Scientist: The target is an ABM domain-containing protein from Pseudomonadota: MFAVTVTFTLIPGGAEAFMPLMLANARKTLADEPGCLRFDVCTDPAHPDEVFLYEIYYNREAFDRHLDAAHFQSFDAATAHLVWAKDVRTYAQVQT

The starting minibinder is: DEEETEEERRAARNGRLTRRQRRRRRRRRRKFLKHLQKADAAAQRLKRAGESTEAAAMRLAKKVERSAKKAGFSEAHIKFAQDVVKEVLQ

Backbone model:
């Protein structure tokens, strides 16, 4: 299993426009990508401009396919103007 | 029943899955993961035996296809499982 974490820092007030697109991308990923095993979108009212993703893929190649998926690329392009910072981390080993 | 149907209608109006639909999708993912792990393990056994050839990959990929079709997995799932086998045996 291959883990991915993403922390988005949004422009002030950007969450209203970002969240519908983020949730649609998460749903499409889980529906259409056999290699996506988990896709959690995490938020905290105390930090309204932050969004955290916890993603599990079968392997790195499954994550690489996700990055090439049309729904991801459309999401990424449509939300770029709302994102002040994006921190992506990958973990090649998942102990359960 | 009627409560689940109303929940489904509300969720569809909002572009979301119901709790029942989410549970069903999770079960299908777990079933596919088990199938995928078996195919991967078969590919790893061939690799350890020094049989990492294109012909061996193609034979195992065809076996994976037949098995996945019997289990009712989609073409996208079948292709993903075959790609895992081919990637191990490359």
């Amino acid at each position: 299993m291959f883990a991915v974490t993403v922390t988005f820092t949004l422009i002030p007030g950007g969450a209203e426009a970002f969240m519908p697109l983020m949730l649609a991308n998460a749903r499409k990923t889980l529906a259409d990508e056999p290699g996506c095993l988990r896709f959690d979108v995490c938020t905290d009212p105390a930090h309204p401009d932050e969004v955290f993703l916890y993603e599990i893929y079968y392997n790195r190649e499954a994550f690489d396919r996700h990055l090439d998926a049309a729904h991801f690329q459309s999401f990424d392009a449509a939300t770029a103007h709302l994102v002040w910072a994006k921190d992506v981390r990958t973990y090649a080993q998942v102990q359960t | 029943d009627e409560e689940e149907t109303e929940e489904e209608r509300r969720a569809a109006r909002n572009g979301r899955l119901t709790r029942r639909q989410r549970r069903r999708r999770r079960r299908r993912r777990r079933k596919f993961l088990k199938h995928l792990q078996k195919a991967d393990a078969a590919a790893q056994r061939l690799k350890r035996a020094g049989e990492s050839t294109e012909a061996a990959a193609m034979r195992l990929a065809k076996k994976v296809e037949r098995s996945a079709k019997k289990a009712g997995f989609s073409e996208a799932h079948i292709k993903f499982a075959q790609d895992v086998v081919k990637e191990v045996l490359q």

Colleague: All structures and binding changes here are computed predictions, not laboratory measurements.

Scientist: What do A12Q, N14Q and H77R do to the binder? Ala12 and Asn14 in helix 1 have no steady contacts, while His77 in helix 4 rests on target Pro34.

Colleague: The modelled interaction gets stronger, making this the incumbent. Gln12 reaches target Leu30 and Ala31 and hydrogen-bonds to the Arg27 backbone. Gln14 grazes that arginine, and Arg77 stays on Pro34. Binder Arg13 gains a salt bridge to target Asp32, though helix 2 loses some packing. Helix 1 probably grips better, but no single change can take the credit.

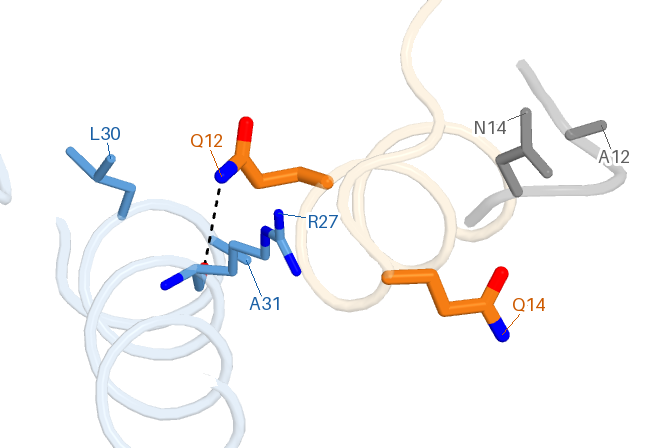
A12Q and N14Q near target Arg27, Leu30 and Ala31, with old side chains gray, new ones orange and target residues blue. These views use one predicted model apiece and draw its polar contacts as dashes; the description keeps to bonds found in a majority of the models.

Scientist: Next come E3R, A11L, Q12E and M58Q. Only Gln12 has steady contacts, the ones you just described.

Colleague: Again the modelled interaction strengthens, and all four carry forward. Glu12 keeps the packing but drops the hydrogen bond, and the other three remain out of contact. Binder Arg29 now packs on target Leu30 and bonds to its backbone, while binder Leu33 regains target Leu37, so helix 2 may sit better.

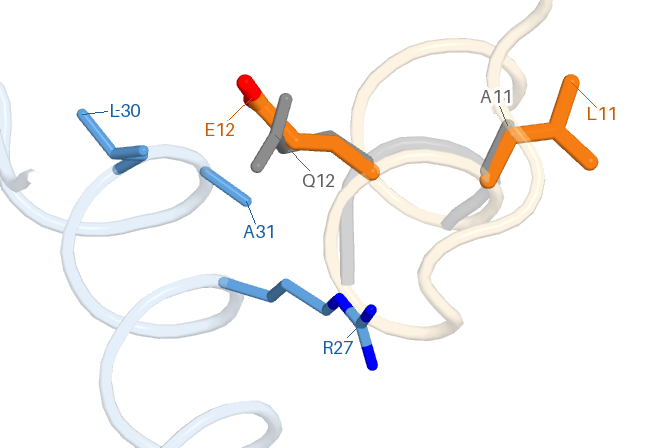
Q12E and A11L with target Arg27, Leu30 and Ala31.

Scientist: And E4D, in the binder's opening loop? Glu4 has no lasting partner on the target.

Colleague: It gives a stronger modelled interaction and joins the incumbent. Asp4 has no partner either, so the contacts don't explain the gain.

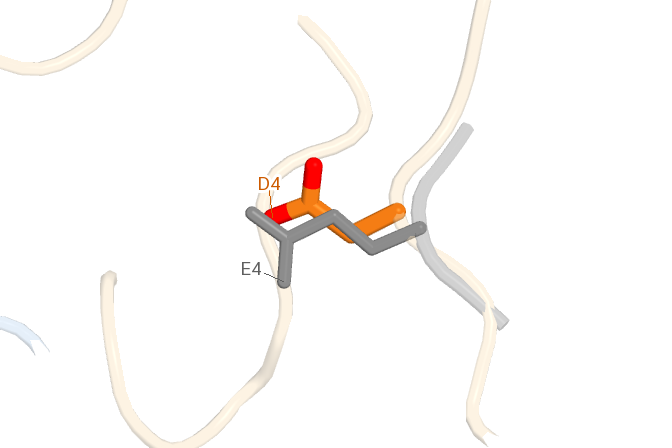
E4D, with no target residue close enough to draw.

Scientist: What about R29Y, D40W and D83Y? In helix 2, Arg29 holds target Leu30 and Leu37, and Asp40 hydrogen-bonds to target Tyr58. In helix 4, Asp83 forms a salt bridge with target Arg65.

Colleague: The modelled interaction becomes much weaker, with no reliable placement of the binder, so the incumbent stays. Three charged side chains become bulky aromatics, probably sacrificing polar bonds and crowding the interface.

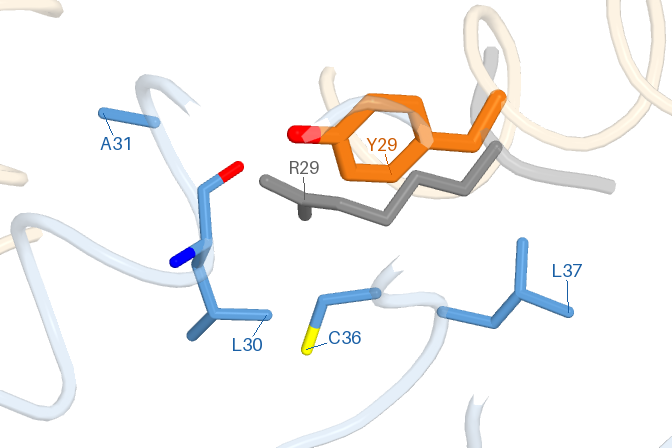
R29Y overlaid on the earlier pose, near target Leu30, Ala31, Cys36 and Leu37.

Scientist: Suppose the only change is E12Q. In the incumbent, Glu12 lies against target Leu30 and Ala31, with a hydrogen bond to the Ala31 backbone.

Colleague: That weakens the modelled interaction sharply, and Glu12 is kept. Gln12 packs on the same residues but lacks the bond, and binder Arg29 loses its packing on Leu30. The two side chains are nearly the same size, so the negative charge or hydrogen bonding probably matters.

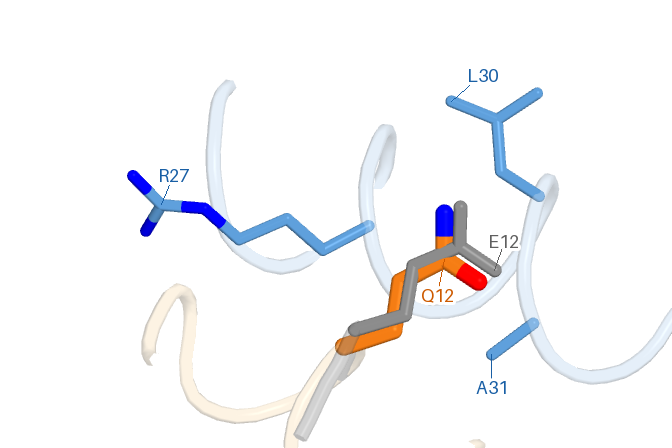
E12Q beside target Arg27, Leu30 and Ala31.

Scientist: How do R29K, D40F and F80L fare? Arg29 and Asp40 make the bonds we discussed, and Phe80 in helix 4 touches target Pro34, Gly35, Tyr58, Ala62 and Arg65.

Colleague: They are dropped, with a far weaker modelled interaction and an uncertain pose. Lysine offers fewer hydrogen-bond donors than arginine, phenylalanine cannot replace aspartate's bond, and leucine covers less surface than a ring. Any of these could contribute.

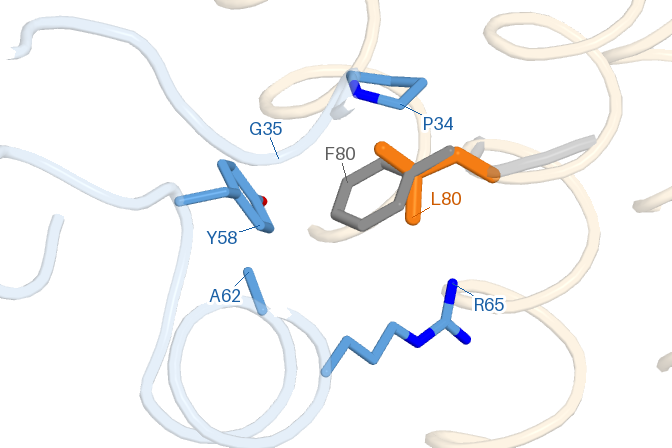
F80L overlaid on the earlier pose, among target Pro34, Gly35, Tyr58, Ala62 and Arg65.

Scientist: Take Q37V, in helix 2. Gln37 only brushes target Tyr58.

Colleague: The modelled interaction gets weaker, so glutamine stays. Val37 brushes the tyrosine too, and binder Asp83 loses packing on target Arg65. The contacts say little about why, though valine's branching generally suits helices less well.

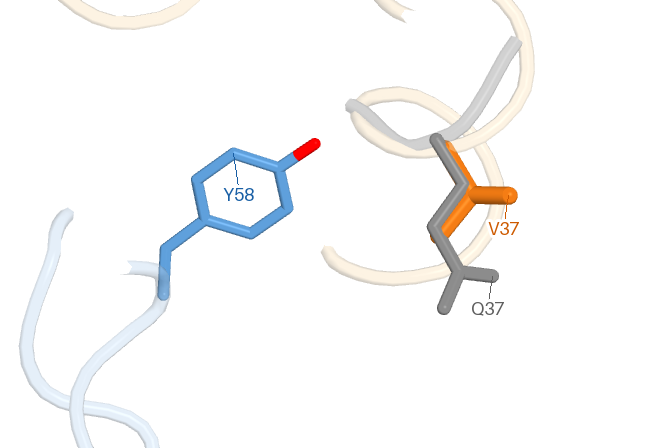
Q37V next to target Tyr58.

Scientist: And A61M? Ala61 sits in helix 3 without steady target contact.

Colleague: The modelled interaction is essentially unchanged, and the incumbent stands. Met61 makes no contact either, which may be why the larger side chain is tolerated.

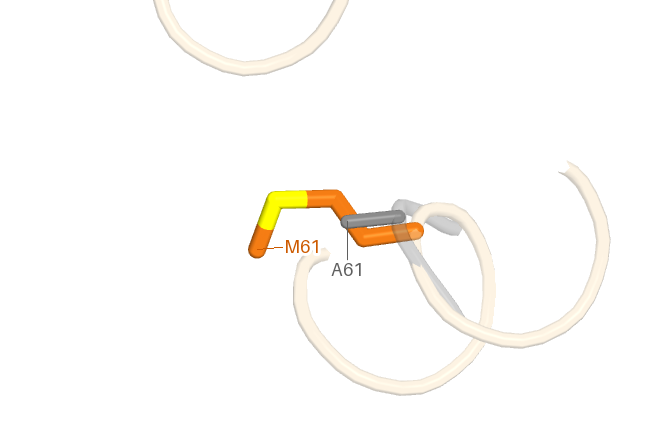
A61M, with no target residue within drawing distance.

Scientist: Another candidate combines E12W, R13D, R29W and L33F. Glu12 and Arg29 meet target Leu30, Arg13 touches target Lys28 and pairs with Asp32, and Leu33 contacts target Leu37 and Tyr58.

Colleague: A much weaker modelled interaction rules it out, and no dependable pose emerges. Asp13 would put a negative charge beside target Asp32, and three larger aromatics may not fit, but their effects can't be separated.

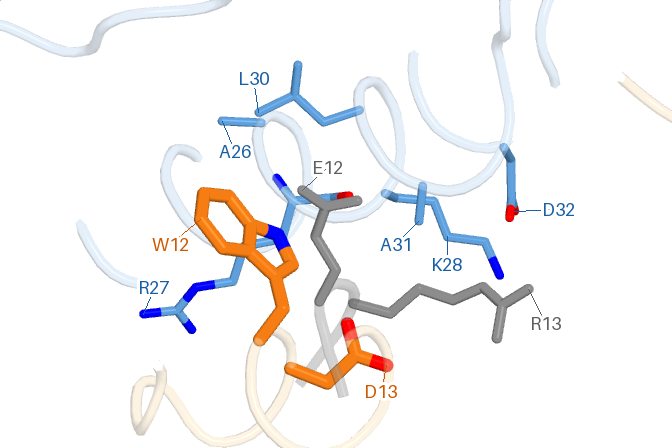
E12W and R13D near target Arg27, Lys28, Leu30, Ala31 and Asp32.

Scientist: What if E12A, Q14N and R77H restore those starting residues? Glu12 bonds to target Ala31, Gln14 skims target Arg27, and Arg77 rests on target Pro34.

Colleague: The incumbent holds, as the modelled interaction weakens. Asn14 and His77 keep similar contacts, but Ala12 only grazes target Arg27 and Ala31, and binder Arg29 loses its bond to target Leu30. Shortening residue 12 is a plausible cause.

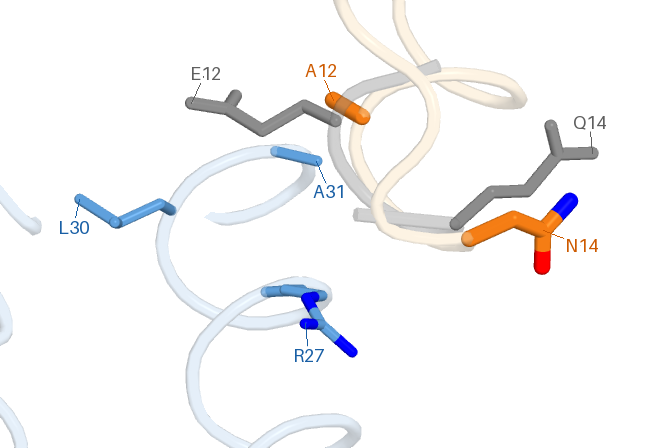
E12A and Q14N with target Arg27, Leu30 and Ala31.

Scientist: Consider L36I, F80M and E87R. Leu36 in helix 2 packs on target Tyr58, with a backbone hydrogen bond too. Phe80 covers the patch around that tyrosine, and Glu87 in helix 4 lies near the like-charged target Glu61.

Colleague: The modelled interaction is greatly weakened and the docking is unresolved, so none is kept. Arginine could in principle relieve the repulsion, but any benefit may be outweighed by losing the ring and reshaping residue 36.

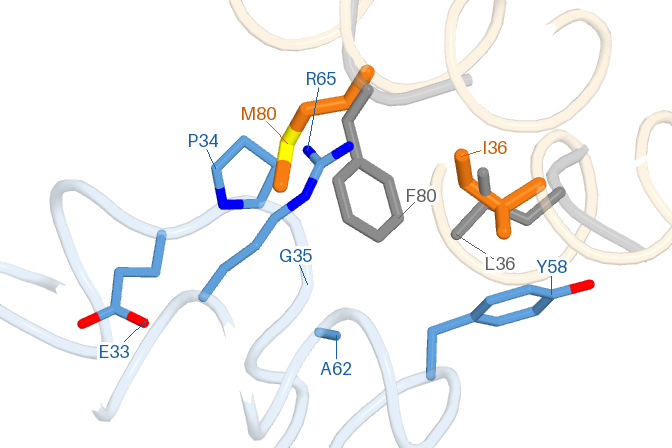
F80M and L36I overlaid on the earlier pose, near target Pro34, Gly35, Tyr58, Ala62 and Arg65.

Scientist: How about R10E, E12L, I78V and L89M? Only Glu12 steadily touches the target, at Leu30 and Ala31.

Colleague: This candidate's modelled interaction is weaker, and it is set aside. Leu12 keeps the packing but cannot make glutamate's hydrogen bond, and the other three stay out of contact. Binder Arg29 shifts from target Leu30 to the Leu37 backbone, binder Arg25 bonds to Leu30 instead, and binder Arg13 loses packing on target Asp32. Hydrophobic contact at 12 may not be enough.

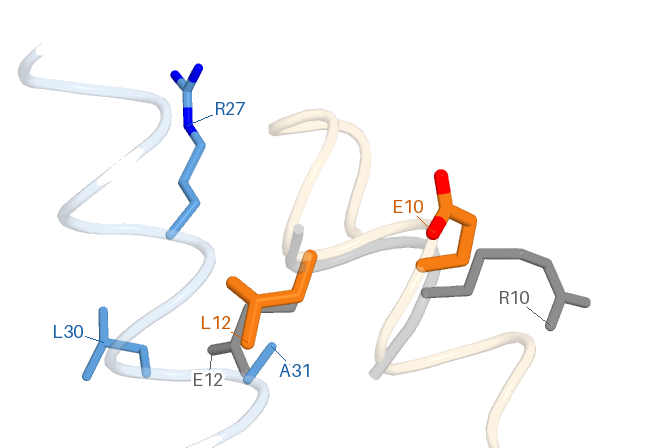
E12L and R10E near target Arg27, Leu30 and Ala31.

Scientist: Then E12A, R16L and S67A? Glu12 has its usual partners, while Arg16 in a loop and Ser67 in helix 3 have none.

Colleague: Here the modelled interaction weakens greatly, leaving the incumbent in place. Ala12 again makes only glancing contact, and binder Arg29 loses its bond to target Leu30. Leu16 and Ala67 gain no partners, so contacts don't explain why the drop exceeds that of the earlier E12A candidate.

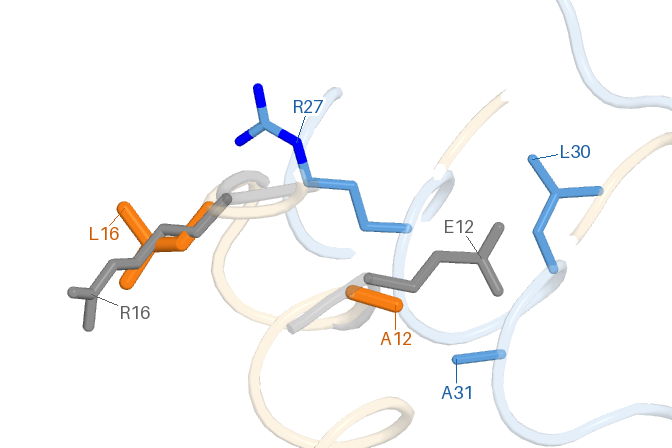
E12A and R16L with target Arg27, Leu30 and Ala31.

Scientist: What does F80P do alone? Phe80 spans the target surface from Pro34 and Gly35 to Tyr58, Ala62 and Arg65.

Colleague: The modelled interaction gets far weaker, with no trustworthy pose, so Phe80 remains. Proline removes the aromatic ring and tends to disrupt helices, so either lost packing or a distorted helix 4 could be responsible.

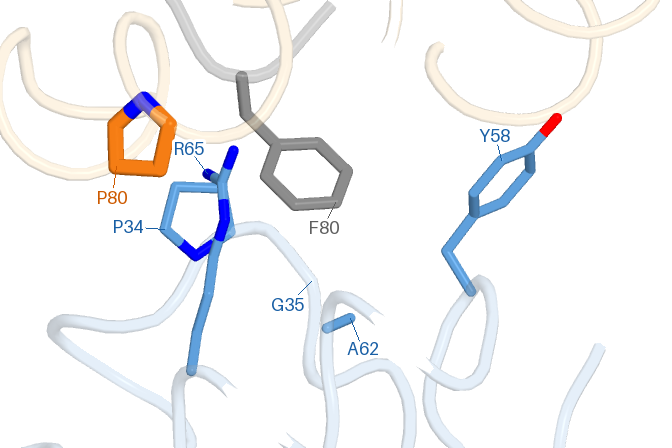
F80P overlaid on the earlier pose, among target Pro34, Gly35, Tyr58, Ala62 and Arg65.

Scientist: Now E12Y, D40I, R77F and F80V. Glu12 bonds to target Ala31 and Asp40 to target Tyr58, while Arg77 and Phe80 share target Pro34.

Colleague: These are discarded for a much weaker modelled interaction, without a clear binding arrangement. Both acidic hydrogen-bond acceptors are gone, and valine is probably too small to cover Phe80's patch. A ring at 77 doesn't rescue the combination.

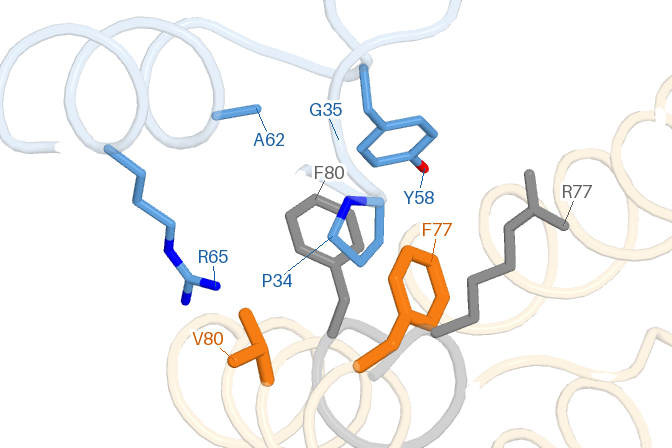
F80V and R77F overlaid on the earlier pose, near target Pro34, Gly35, Tyr58, Ala62 and Arg65.

Scientist: And F32M, L36F, A76K and F80A? Phe32 and Phe80 pack on target Pro34, Ala76 grazes it, and Leu36 lies against target Tyr58.

Colleague: The incumbent stays, since the modelled interaction is far weaker and the binder's position is in doubt. Both rings around the proline disappear, which likely costs packing, while the larger residues at 36 and 76 may crowd their neighbors.

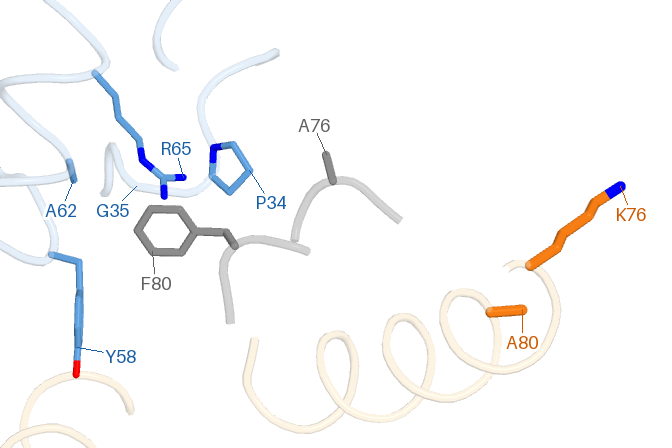
F80A and A76K overlaid on the earlier pose, near target Pro34, Gly35, Tyr58, Ala62 and Arg65.

Scientist: What about R29V by itself? Arg29 packs on target Leu30 and Leu37 and bonds to the Leu30 backbone.

Colleague: A weaker modelled interaction results, and arginine is retained. Val29 still touches Leu37 but loses Leu30 entirely. The position seems to suit a long side chain with a hydrogen-bonding tip.

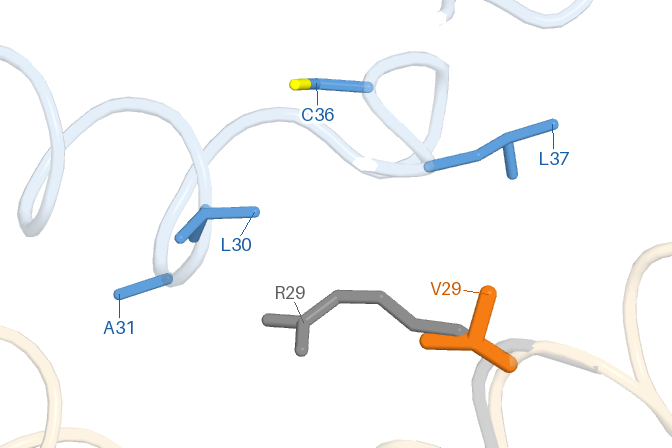
R29V beside target Leu30, Ala31, Cys36 and Leu37.

Scientist: Take R10E and E12L with A68L and K69R in helix 3. Of these, only Glu12 has steady contacts, with target Leu30 and Ala31.

Colleague: The modelled interaction weakens, so they aren't adopted. Leu12 packs without the hydrogen bond, and the others find no partner. Binder Arg29 again leaves target Leu30 for the Leu37 backbone, and binder Arg13 loses packing on target Asp32. The repeat points toward R10E or E12L, without separating them.

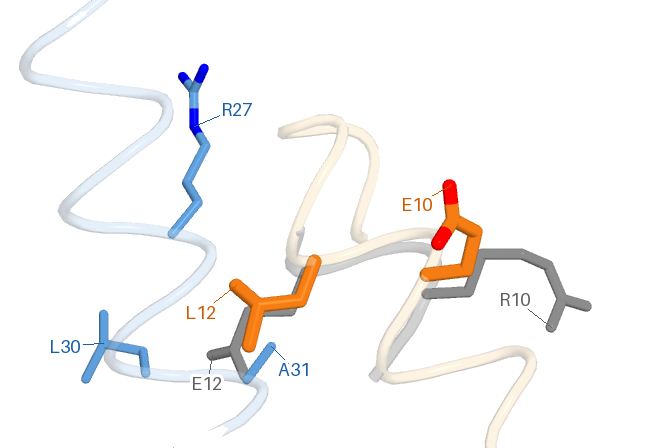
E12L and R10E with target Arg27, Leu30 and Ala31.

Scientist: Which design is best overall?

Colleague: The incumbent, carrying E3R, E4D, A11L, A12E, N14Q, M58Q and H77R. Its modelled interaction is far stronger than the starting design's, and its interface is confidently predicted.

Its sequence is: DERDTEEERRLERQGRLTRRQRRRRRRRRRKFLKHLQKADAAAQRLKRAGESTEAAAQRLAKKVERSAKKAGFSEARIKFAQDVVKEVLQ

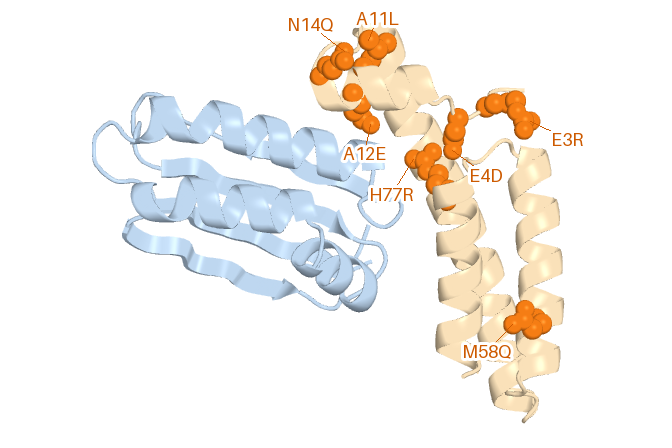
The final complex, with the target pale blue, the binder pale orange and side chains that differ from the start as orange spheres.

Scientist: So what does this target want from a binder?

Colleague: The predictions favor two areas of packing secured by polar bonds. Around target Leu30 and Ala31, they favor glutamate at binder position 12 and arginine at 29, each combining packing with a hydrogen bond to the target backbone. Single changes support both. Binder Arg13 adds a salt bridge to target Asp32.

Around target Pro34 and Tyr58, the favored design uses aromatic Phe80 and Phe32, aliphatic Leu33, Leu36 and Val84, and the long side chain of Arg77. Its acidic Asp40 bonds to target Tyr58, and its Asp83 pairs with target Arg65. Evidence here is less specific, because these residues mostly changed in groups and Val84 never changed.

The predictions argue against removing the ring at 80, neutralizing 12, shortening 29, putting valine at 37, or replacing several polar contacts with bulky hydrophobic residues at once.